Binder design against a PaaI family thioesterase

An aspartate stands on a helix at this site, a negative charge among small and oily neighbours, with the exposed edge of a beta strand running nearby. The target is a PaaI family thioesterase from Nevskia sp., and the sequence shown may be one domain of it.

Target sequence: MSEAKPFTLEELQQRFITQIPFNEFLGLRVVGASPGRLVAELPFSAGLVGDADTNAMAEGPITTAIDAVCGSVALTIWHHFRRTATLDLRLDFLRAPGAGLGVTIEADSISLNEHLSIVRGVAHDGDPARPIAIATASFATFPPRATGPDSTPGVAS

Starting minibinder: GDDEDLEREARFLKKIFEPKNAARYFDDDDLKKYEFDLKVVVSRVGGKRRIHITNTIIPKELLNQ

Here is the predicted structure of the unmutated complex.
């Protein structure tokens, strides 16, 4: 009970890196968190460009980043780690990112219970009123492990 | 062409959303307990890209009924 406090940005970031190796390749970074909301940045890299003529980040990396951020937003509510798995992700791309620009991903929890997390995601390159992409996603949620790295302290199996 | 680009993105997404990458905080023992059936559709609607990913997750013990 005394251990149920919000994760720091560093703690959230470490779990991104540890659990999803592709996030490390992308350079995805958590930059903001509050209950039901998670914000991350996907920095620009020439290796992530989809069309050399536009120098714009490809949709694949952005899709992957949206999934990762949306899938983790429940941690800002539960304050302990739980397994999740993507069930459904609908993503509409509205425009390309600006040339040479990184992308910010903002996830907001719509609904969360013991079995399901429903999340809204937005990608933009500096102006959230001009989104690159919008998403609605759902994730299966699973009970905490009785033992191991994500165990709730003090709970016996 | 555009069709080749859509197919390339779908293949990339299928690799990324394989169970190891779509199932957060699962270890190998966890992954063995479930079947994952992933579908990825990349399409163009009104000139803009739409991506729809679905993943059916079934406990393997239910498949042995």
């Amino acid at each position: 009970m005394s251990e149920a406090k919000p994760f720091t940005l560093e703690e959230l970031q470490q779990r991104f890196i540890t659990q999803i190796p592709f996030n490390e390749f992308l350079g995805l970074r958590v930059v903001g968190a509050s209950p039901g909301r998670l914000v991350a940045e996907l920095p620009f890299s020439a290796g992530l460009v989809g069309d050399a003529d536009t120098n714009a980040m490809a949709e694949g990396p952005i899709t992957t980043a949206i999934d990762a951020v949306c899938g983790s937003v429940a941690l800002t509510i539960w304050h302990h780690f739980r397994r999740t798995a993507t069930l459904d992700l609908r993503l509409d791309f509205l425009r390309a990112p600006g040339a040479g620009l990184g992308v910010t991903i903002e996830a907001d929890s719509i609904s969360l219970n013991e079995h399901l997390s429903i999340v809204r995601g937005v990608a933009h390159d500096g102006d959230p009123a001009r989104p690159i992409a919008i998403a609605t996603a759902s994730f299966a949620t699973f009970p905490p492990r009785a033992t191991g790295p994500d165990s709730t302290p003090g709970v016996a199996s | 062409g555009d069709d080749e680009d859509l197919e390339r993105e779908a293949r990339f997404l299928k690799k990324i959303f394989e169970p190891k990458n779509a199932a957060r905080y699962f270890d190998d023992d966890d992954l063995k307990k479930y079947e994952f059936d992933l579908k990825v559709v990349v399409s163009r609607v009104g000139g803009k890209r739409r991506i729809h990913i679905t993943n059916t997750i079934i406990p393997k013990e239910l498949l042995n009924q």

All structures and effects on binding described here are computed, and none is measured.

That aspartate is the target's Asp67. The binder lays a helix over it, reaches toward it with a loop carrying Arg24, and pairs its second strand with the target's strand from Leu87 to Phe93. Each step mutates the binder and compares the result with the working design, the best so far. Mutations come in pairs, so explanations are inferences.

What does E9Q+N55L do to the starting design? Prediction: computed binding goes down. The binder's helix position 9 hardly reaches the target with either residue. On the binder's strand, Asn55 hydrogen bonds to the backbone of the target's Thr86, whereas leucine can only lean against that residue. Losing this polar link is the likelier cost.

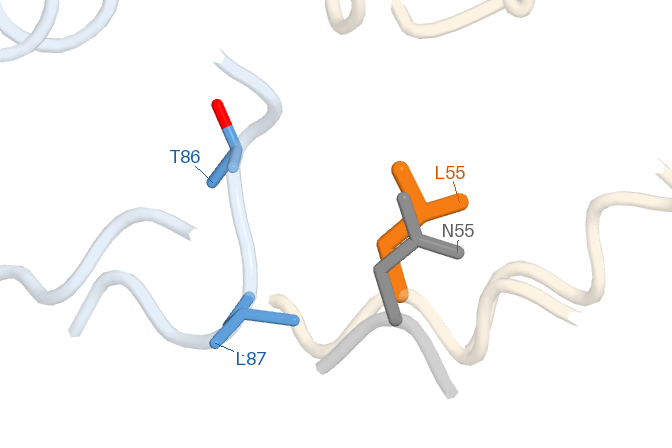
N55L beside the target's Thr86 and Leu87, with the old side chain gray, the new one orange and target residues blue. Only one of the repeated predictions is pictured each time, with dashes for its possible hydrogen bonds; the text counts only contacts that most of the models share.

How does R24V+I53V fare? Prediction: it scores below the starting design. The binder's Arg24 lies along the target's Ile20, Gly71 and Phe139, forms a salt bridge with Asp67 and hydrogen bonds to Thr84 and Thr86. Short, uncharged valine reaches only the target's Gln19 and Ile20. The binder's Val53 retains isoleucine's contacts, so suspicion falls on the loop.

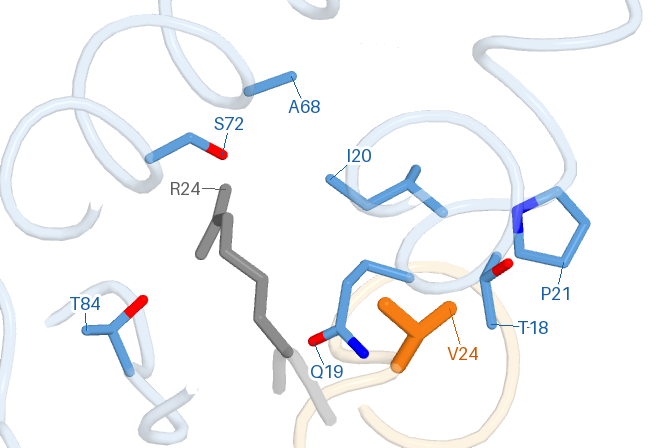
R24V among the target's Gln19, Ile20, Ala68 and Thr84.

What follows from F12L+R49I? Prediction: computed binding goes up, and this pair enters the working design. The binder's helix gives up the contact of Phe12 with the target's Gly60. On the strand, Ile49 loses arginine's salt bridge to the target's Glu59 but still pairs with and rests against Phe93. Isoleucine favors strands and suits an aromatic neighbour, which may help, though the contacts do not clearly explain the gain.

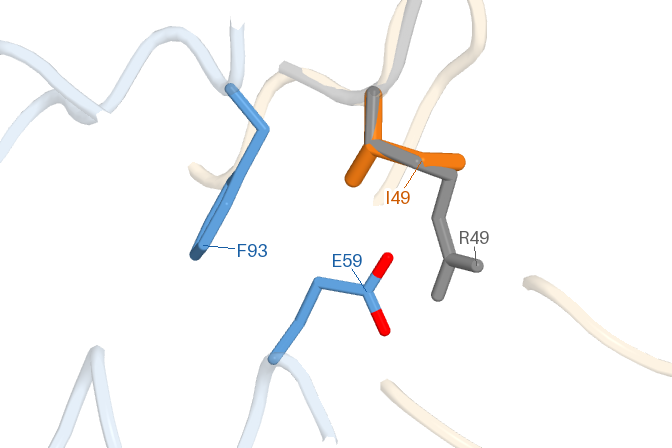
R49I next to the target's Glu59 and Phe93.

Does A22Y+F26W change matters? Prediction: computed binding stays about level, and the pair is set aside. In the binder's loop, Tyr22 trades a backbone bond to the target's Thr86 for contact with Ile20 and a hydrogen bond to Asp67, while Arg24 loses its salt bridge. The binder's Trp26 covers the target's Ala85 and Phe142 as phenylalanine does, though it misses Arg83. Gains and losses may cancel.

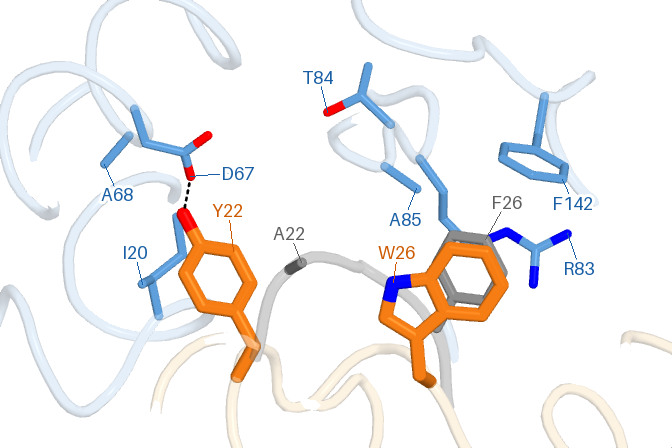
F26W+A22Y with the target's Ile20, Asp67, Arg83, Ala85 and Phe142.

What about A22E+F26D at the same positions? Prediction: the design scores below the working design. Neither acid finds a lasting partner, so the binder loses Ala22's backbone bond and Phe26's contacts with the target's Arg83, Ala85 and Phe142. A small charged group is a poor cover for that largely oily patch, and new salt bridges elsewhere apparently cannot compensate.

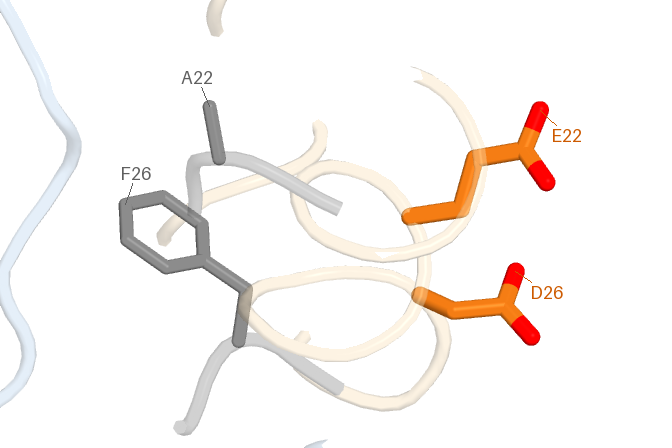
F26D+A22E, with the old binder laid onto the new pose and no target residue close enough to draw.

Where does D27E+K48R lead? Prediction: computed binding goes down. The binder's loop keeps its salt bridge from position 27 to the target's Arg145, and strand position 48 still touches the target's Leu94. However, the binder's Ala22 and Arg24 lose their backbone bonds to the target. Even mutations that preserve charge may shift a loop.

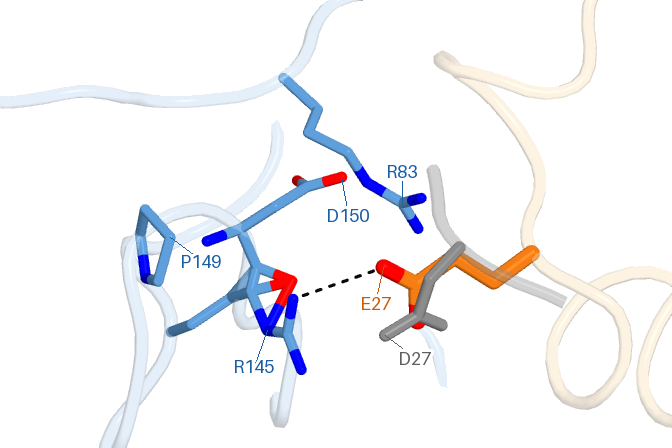
D27E near the target's Arg83, Arg145 and Asp150.

What comes of Y25G+N55Q? Prediction: it scores above the working design, and both mutations are carried forward. The binder's Tyr25 spreads over the target's Arg15, Gln19, Leu75, Phe81 and Arg83. Glycine gives all that up but keeps a backbone hydrogen bond to Arg145 and adds one to Gln19, perhaps because its flexibility lets the loop settle. The binder's Gln55 preserves the amide's bond to the target's Thr86, and its Phe17 now reaches the target's Leu89. Neither mutation can claim the gain alone.

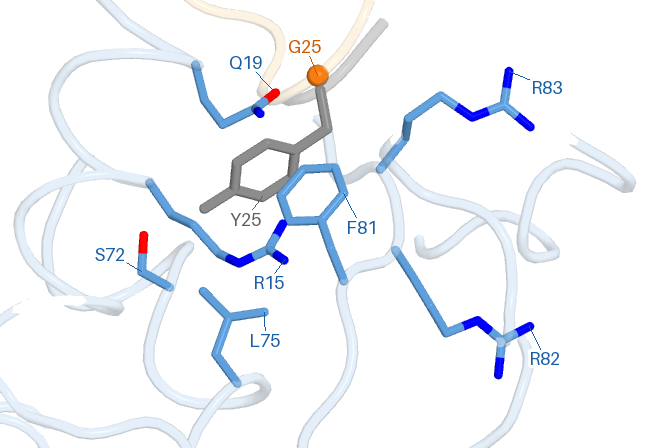
Y25G amid the target's Arg15, Gln19, Leu75, Phe81 and Arg83.

How does the binder's strand take R50L+I53E? Prediction: computed binding goes down sharply. Leu50 avoids a like charge on the target's Arg90 but forfeits the salt bridge to Asp92. The binder's Ile53 nestles against the target's Leu89, while glutamate loses that oily contact and brings negative charge close to Asp67. Both mutations plausibly hurt.

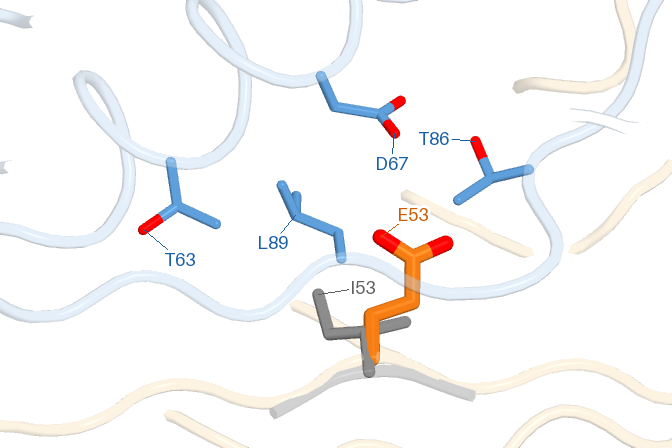
I53E with the target's Thr63, Asp67, Thr86 and Leu89.

What happens with F26E+D27Q in the loop? Prediction: the design scores far below the working design. The binder's Glu26 abandons the patch around the target's Phe142, and neutral Gln27 merely grazes Arg83 and Arg145, with no salt bridge. The binder's Arg24 also loses its bridge to the target's Asp67, suggesting that the disturbance spreads along the loop.

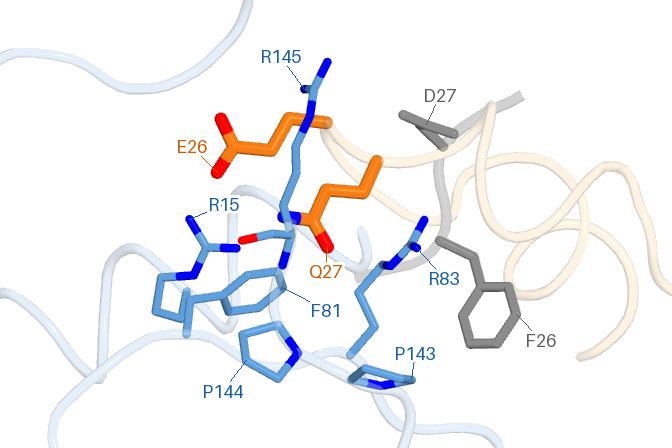
F26E+D27Q near the target's Phe81, Arg83 and Arg145, with the old binder laid onto the new pose.

What is the effect of R24H+K48F? Prediction: computed binding goes down. The binder's His24 fills much the same pocket as arginine, but offers the target's Asp67 a hydrogen bond in place of a salt bridge. The binder's Phe48 adds contact with the target's Phe93 and loses lysine's hydrogen bond to the Leu94 backbone. Extra surface contact seems a poor trade for these polar links.

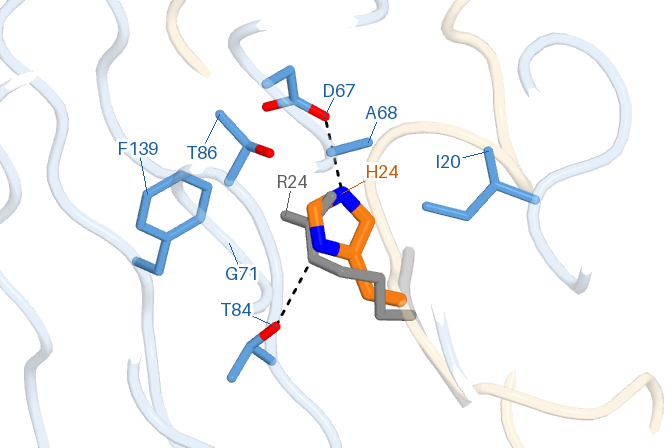
R24H among the target's Ile20, Asp67, Gly71, Thr84 and Phe139.

How does I16Q+R24A compare? Prediction: it scores below the working design. On the binder's helix, Gln16 hydrogen bonds to the target's Thr64, which isoleucine only skims. The binder's Ala24 keeps the backbone bond to the target's Thr84 and touches Ile20, but cannot reach Asp67, Gly71 or Phe139. The emptied pocket probably outweighs the new bond.

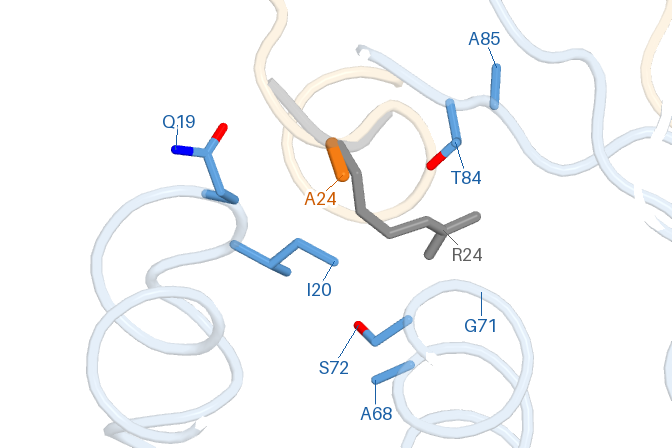
R24A with the target's Ile20, Ala68, Gly71 and Thr84.

What does G25F+K48I bring? Prediction: computed binding goes down. The binder's Phe25 meets the target's Arg15, Phe16 and Gln19 but loses glycine's backbone bond to Gln19. The binder's Ile48 touches the target's Asp92 and Leu94 without lysine's hydrogen bond. Again bulk replaces hydrogen bonds, and either loss could matter.

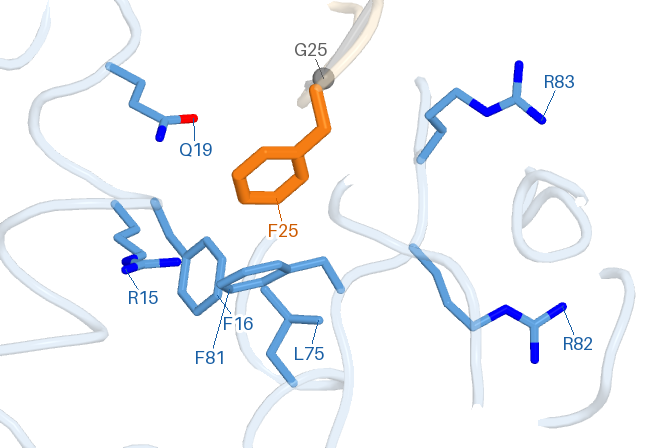
G25F beside the target's Arg15, Phe16, Gln19 and Phe81.

What results from I51Q+I57F on the strand? Prediction: the design scores below the working design. The binder's Gln51 keeps isoleucine's contacts with the target's Thr63 and Phe93 and adds a hydrogen bond to Thr63. The binder's Phe57 extends from the target's Leu87 to Ala85, which the binder's Phe26 stops touching. The contacts give no clear cause, though an amide may sit poorly against Phe93, or the new ring may crowd the loop.

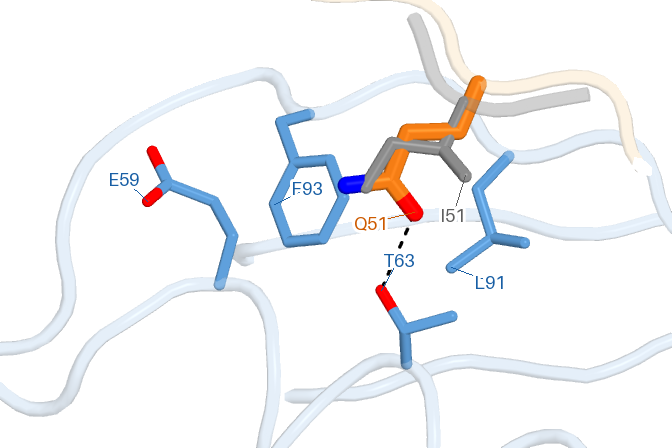
I51Q with the target's Glu59, Thr63, Leu91 and Phe93.

And with H52L+I57L? Prediction: computed binding goes down. The binder's Leu52 still lies against the target's Arg90 but cannot make histidine's hydrogen bond to Asp88. The binder's Leu57 shifts from the target's Leu87 to Ala85. The missing bond, the altered fit or both may be responsible.

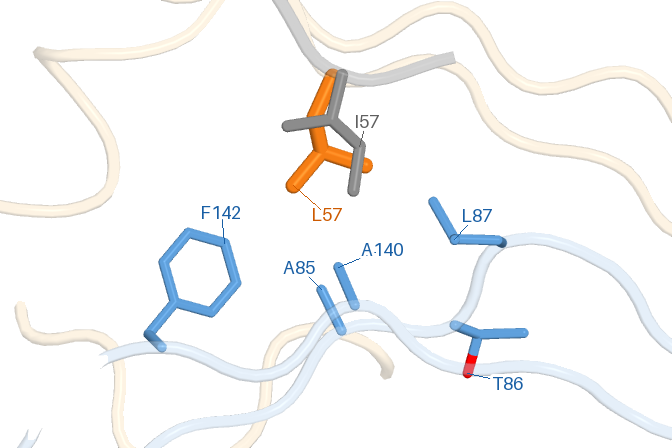
I57L near the target's Ala85, Leu87 and Phe142.

What does E7L+D27N do? Prediction: computed binding is essentially unchanged, and the working design stays. The binder's helix position 7 has no lasting target contact either way. Its Asn27 loses the salt bridge and only brushes the target's Arg145. That bridge therefore looks dispensable, perhaps because the binder's Asp30 also pairs with Arg145. This points to the loss of Phe26 as the larger problem in F26E+D27Q.

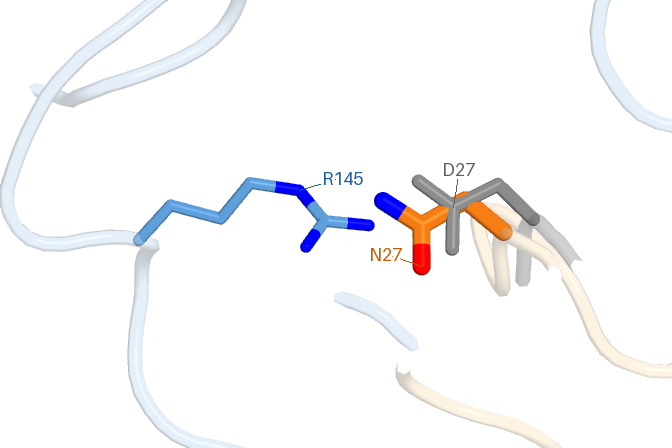
D27N next to the target's Arg145.

How does A22E+R24E turn out? Prediction: it scores below the working design. The binder's position 22 goes from faint contact to none. Its Glu24 loses both the salt bridge to the target's Asp67 and the backbone bond to Thr84, and only skirts the pocket. A negative side chain is probably unwelcome so near an aspartate.

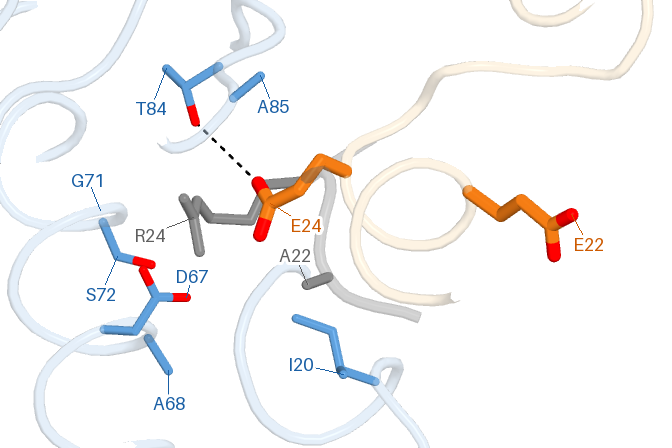
R24E+A22E with the target's Ile20, Asp67, Gly71 and Thr84.

What is the answer for G25R+K48Q? Prediction: computed binding goes down. The binder's Arg25 hydrogen bonds to the target's Thr84, but glycine's backbone bonds to Gln19 and Arg145 disappear. The binder's Gln48 touches the target's Leu94 without bonding to its backbone. Both tested replacements for Gly25 come with a mutation of Lys48, so their costs cannot be separated.

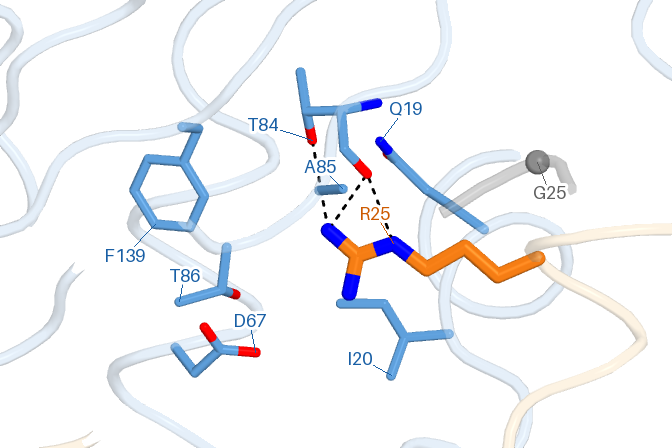
G25R among the target's Gln19, Ile20, Asp67 and Thr84.

Where does F26R+I53R land? Prediction: far below the working design. The binder's Arg53 gains a salt bridge to the target's Asp67 and a hydrogen bond to Thr86, but leaves the side chain of Leu89. The binder's Arg26 loses the whole patch of the target's Arg83, Ala85 and Phe142. A well matched charge apparently cannot repay the loss of oily contact in both places.

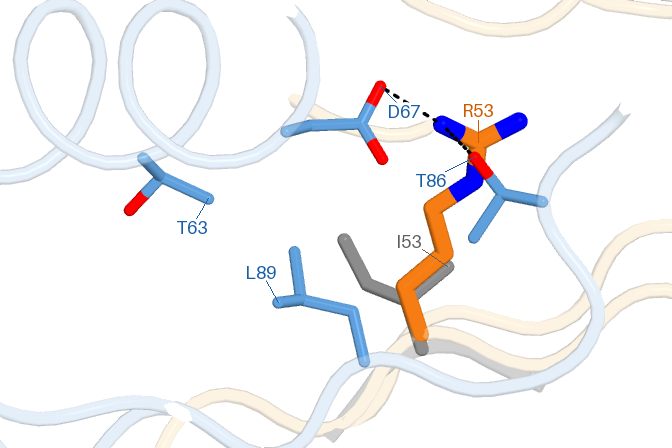
I53R with the target's Thr63, Asp67, Thr86 and Leu89.

What does R24Q+Q55E yield? Prediction: computed binding goes down. The binder's Gln24 hydrogen bonds to the target's Ser72 and Thr84 but loses Asp67 and Phe139. The binder's Glu55 keeps the strand pairing, yet lacks the amide hydrogen to donate to the target's Thr86 backbone. That echoes the loss seen with N55L.

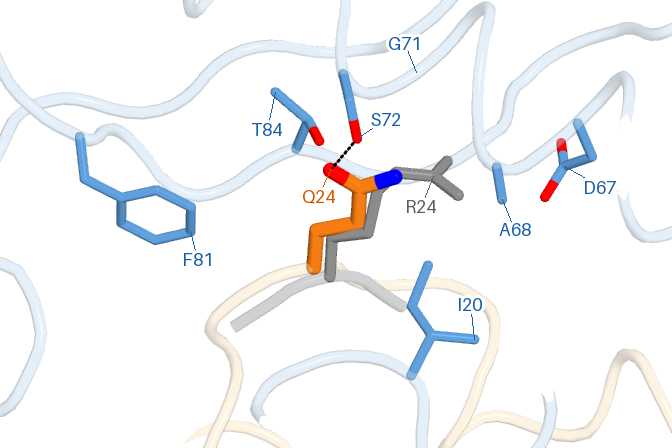
R24Q among the target's Ile20, Asp67, Gly71, Ser72 and Thr84.

The best design overall carries F12L+R49I and Y25G+N55Q. Its computed binding is far above that of the starting design, and its interface is predicted with confidence.

Final sequence: GDDEDLEREARLLKKIFEPKNAARGFDDDDLKKYEFDLKVVVSRVGGKIRIHITQTIIPKELLNQ

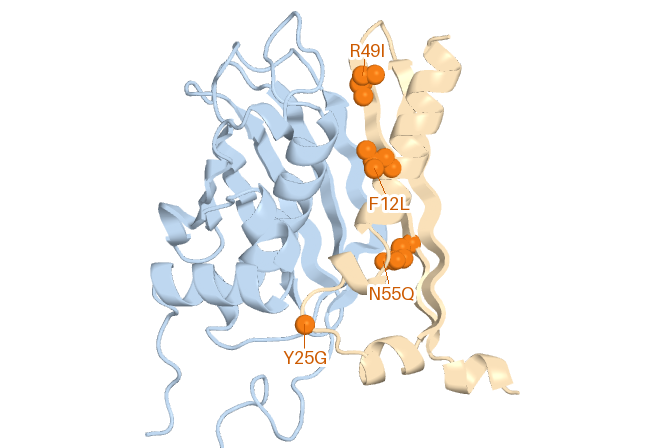
The whole final complex, with the target pale blue, the binder pale orange and side chains that differ from the start as orange spheres.

For this target, the predictions favor a binder strand paired along the edge from Leu87 to Phe93. On that binder strand, they favor isoleucines at 49, 51, 53 and 57, facing the target's Phe93, Thr63, Leu89 and Leu87. Polar binder residues complete the fit: Lys48 for the target's Leu94 backbone, Arg50 for Asp92, His52 for Asp88, and an amide at 55 for the Thr86 backbone. The binder's helix adds Leu13 and Phe17 over the region around the target's Thr63.

In the binder's loop, the predictions favor arginine at 24, long enough to fill the pocket and charged to meet the target's Asp67. They also favor glycine at 25 and an aromatic ring at 26 over the target's Ala85 and Phe142, while the charge at 27 appears optional. They discourage replacing Arg24, putting either charge at binder positions 26 or 53, and trading hydrogen bonds to the target's backbone for bulk. Most of these preferences rest on paired mutations, and all await experiment.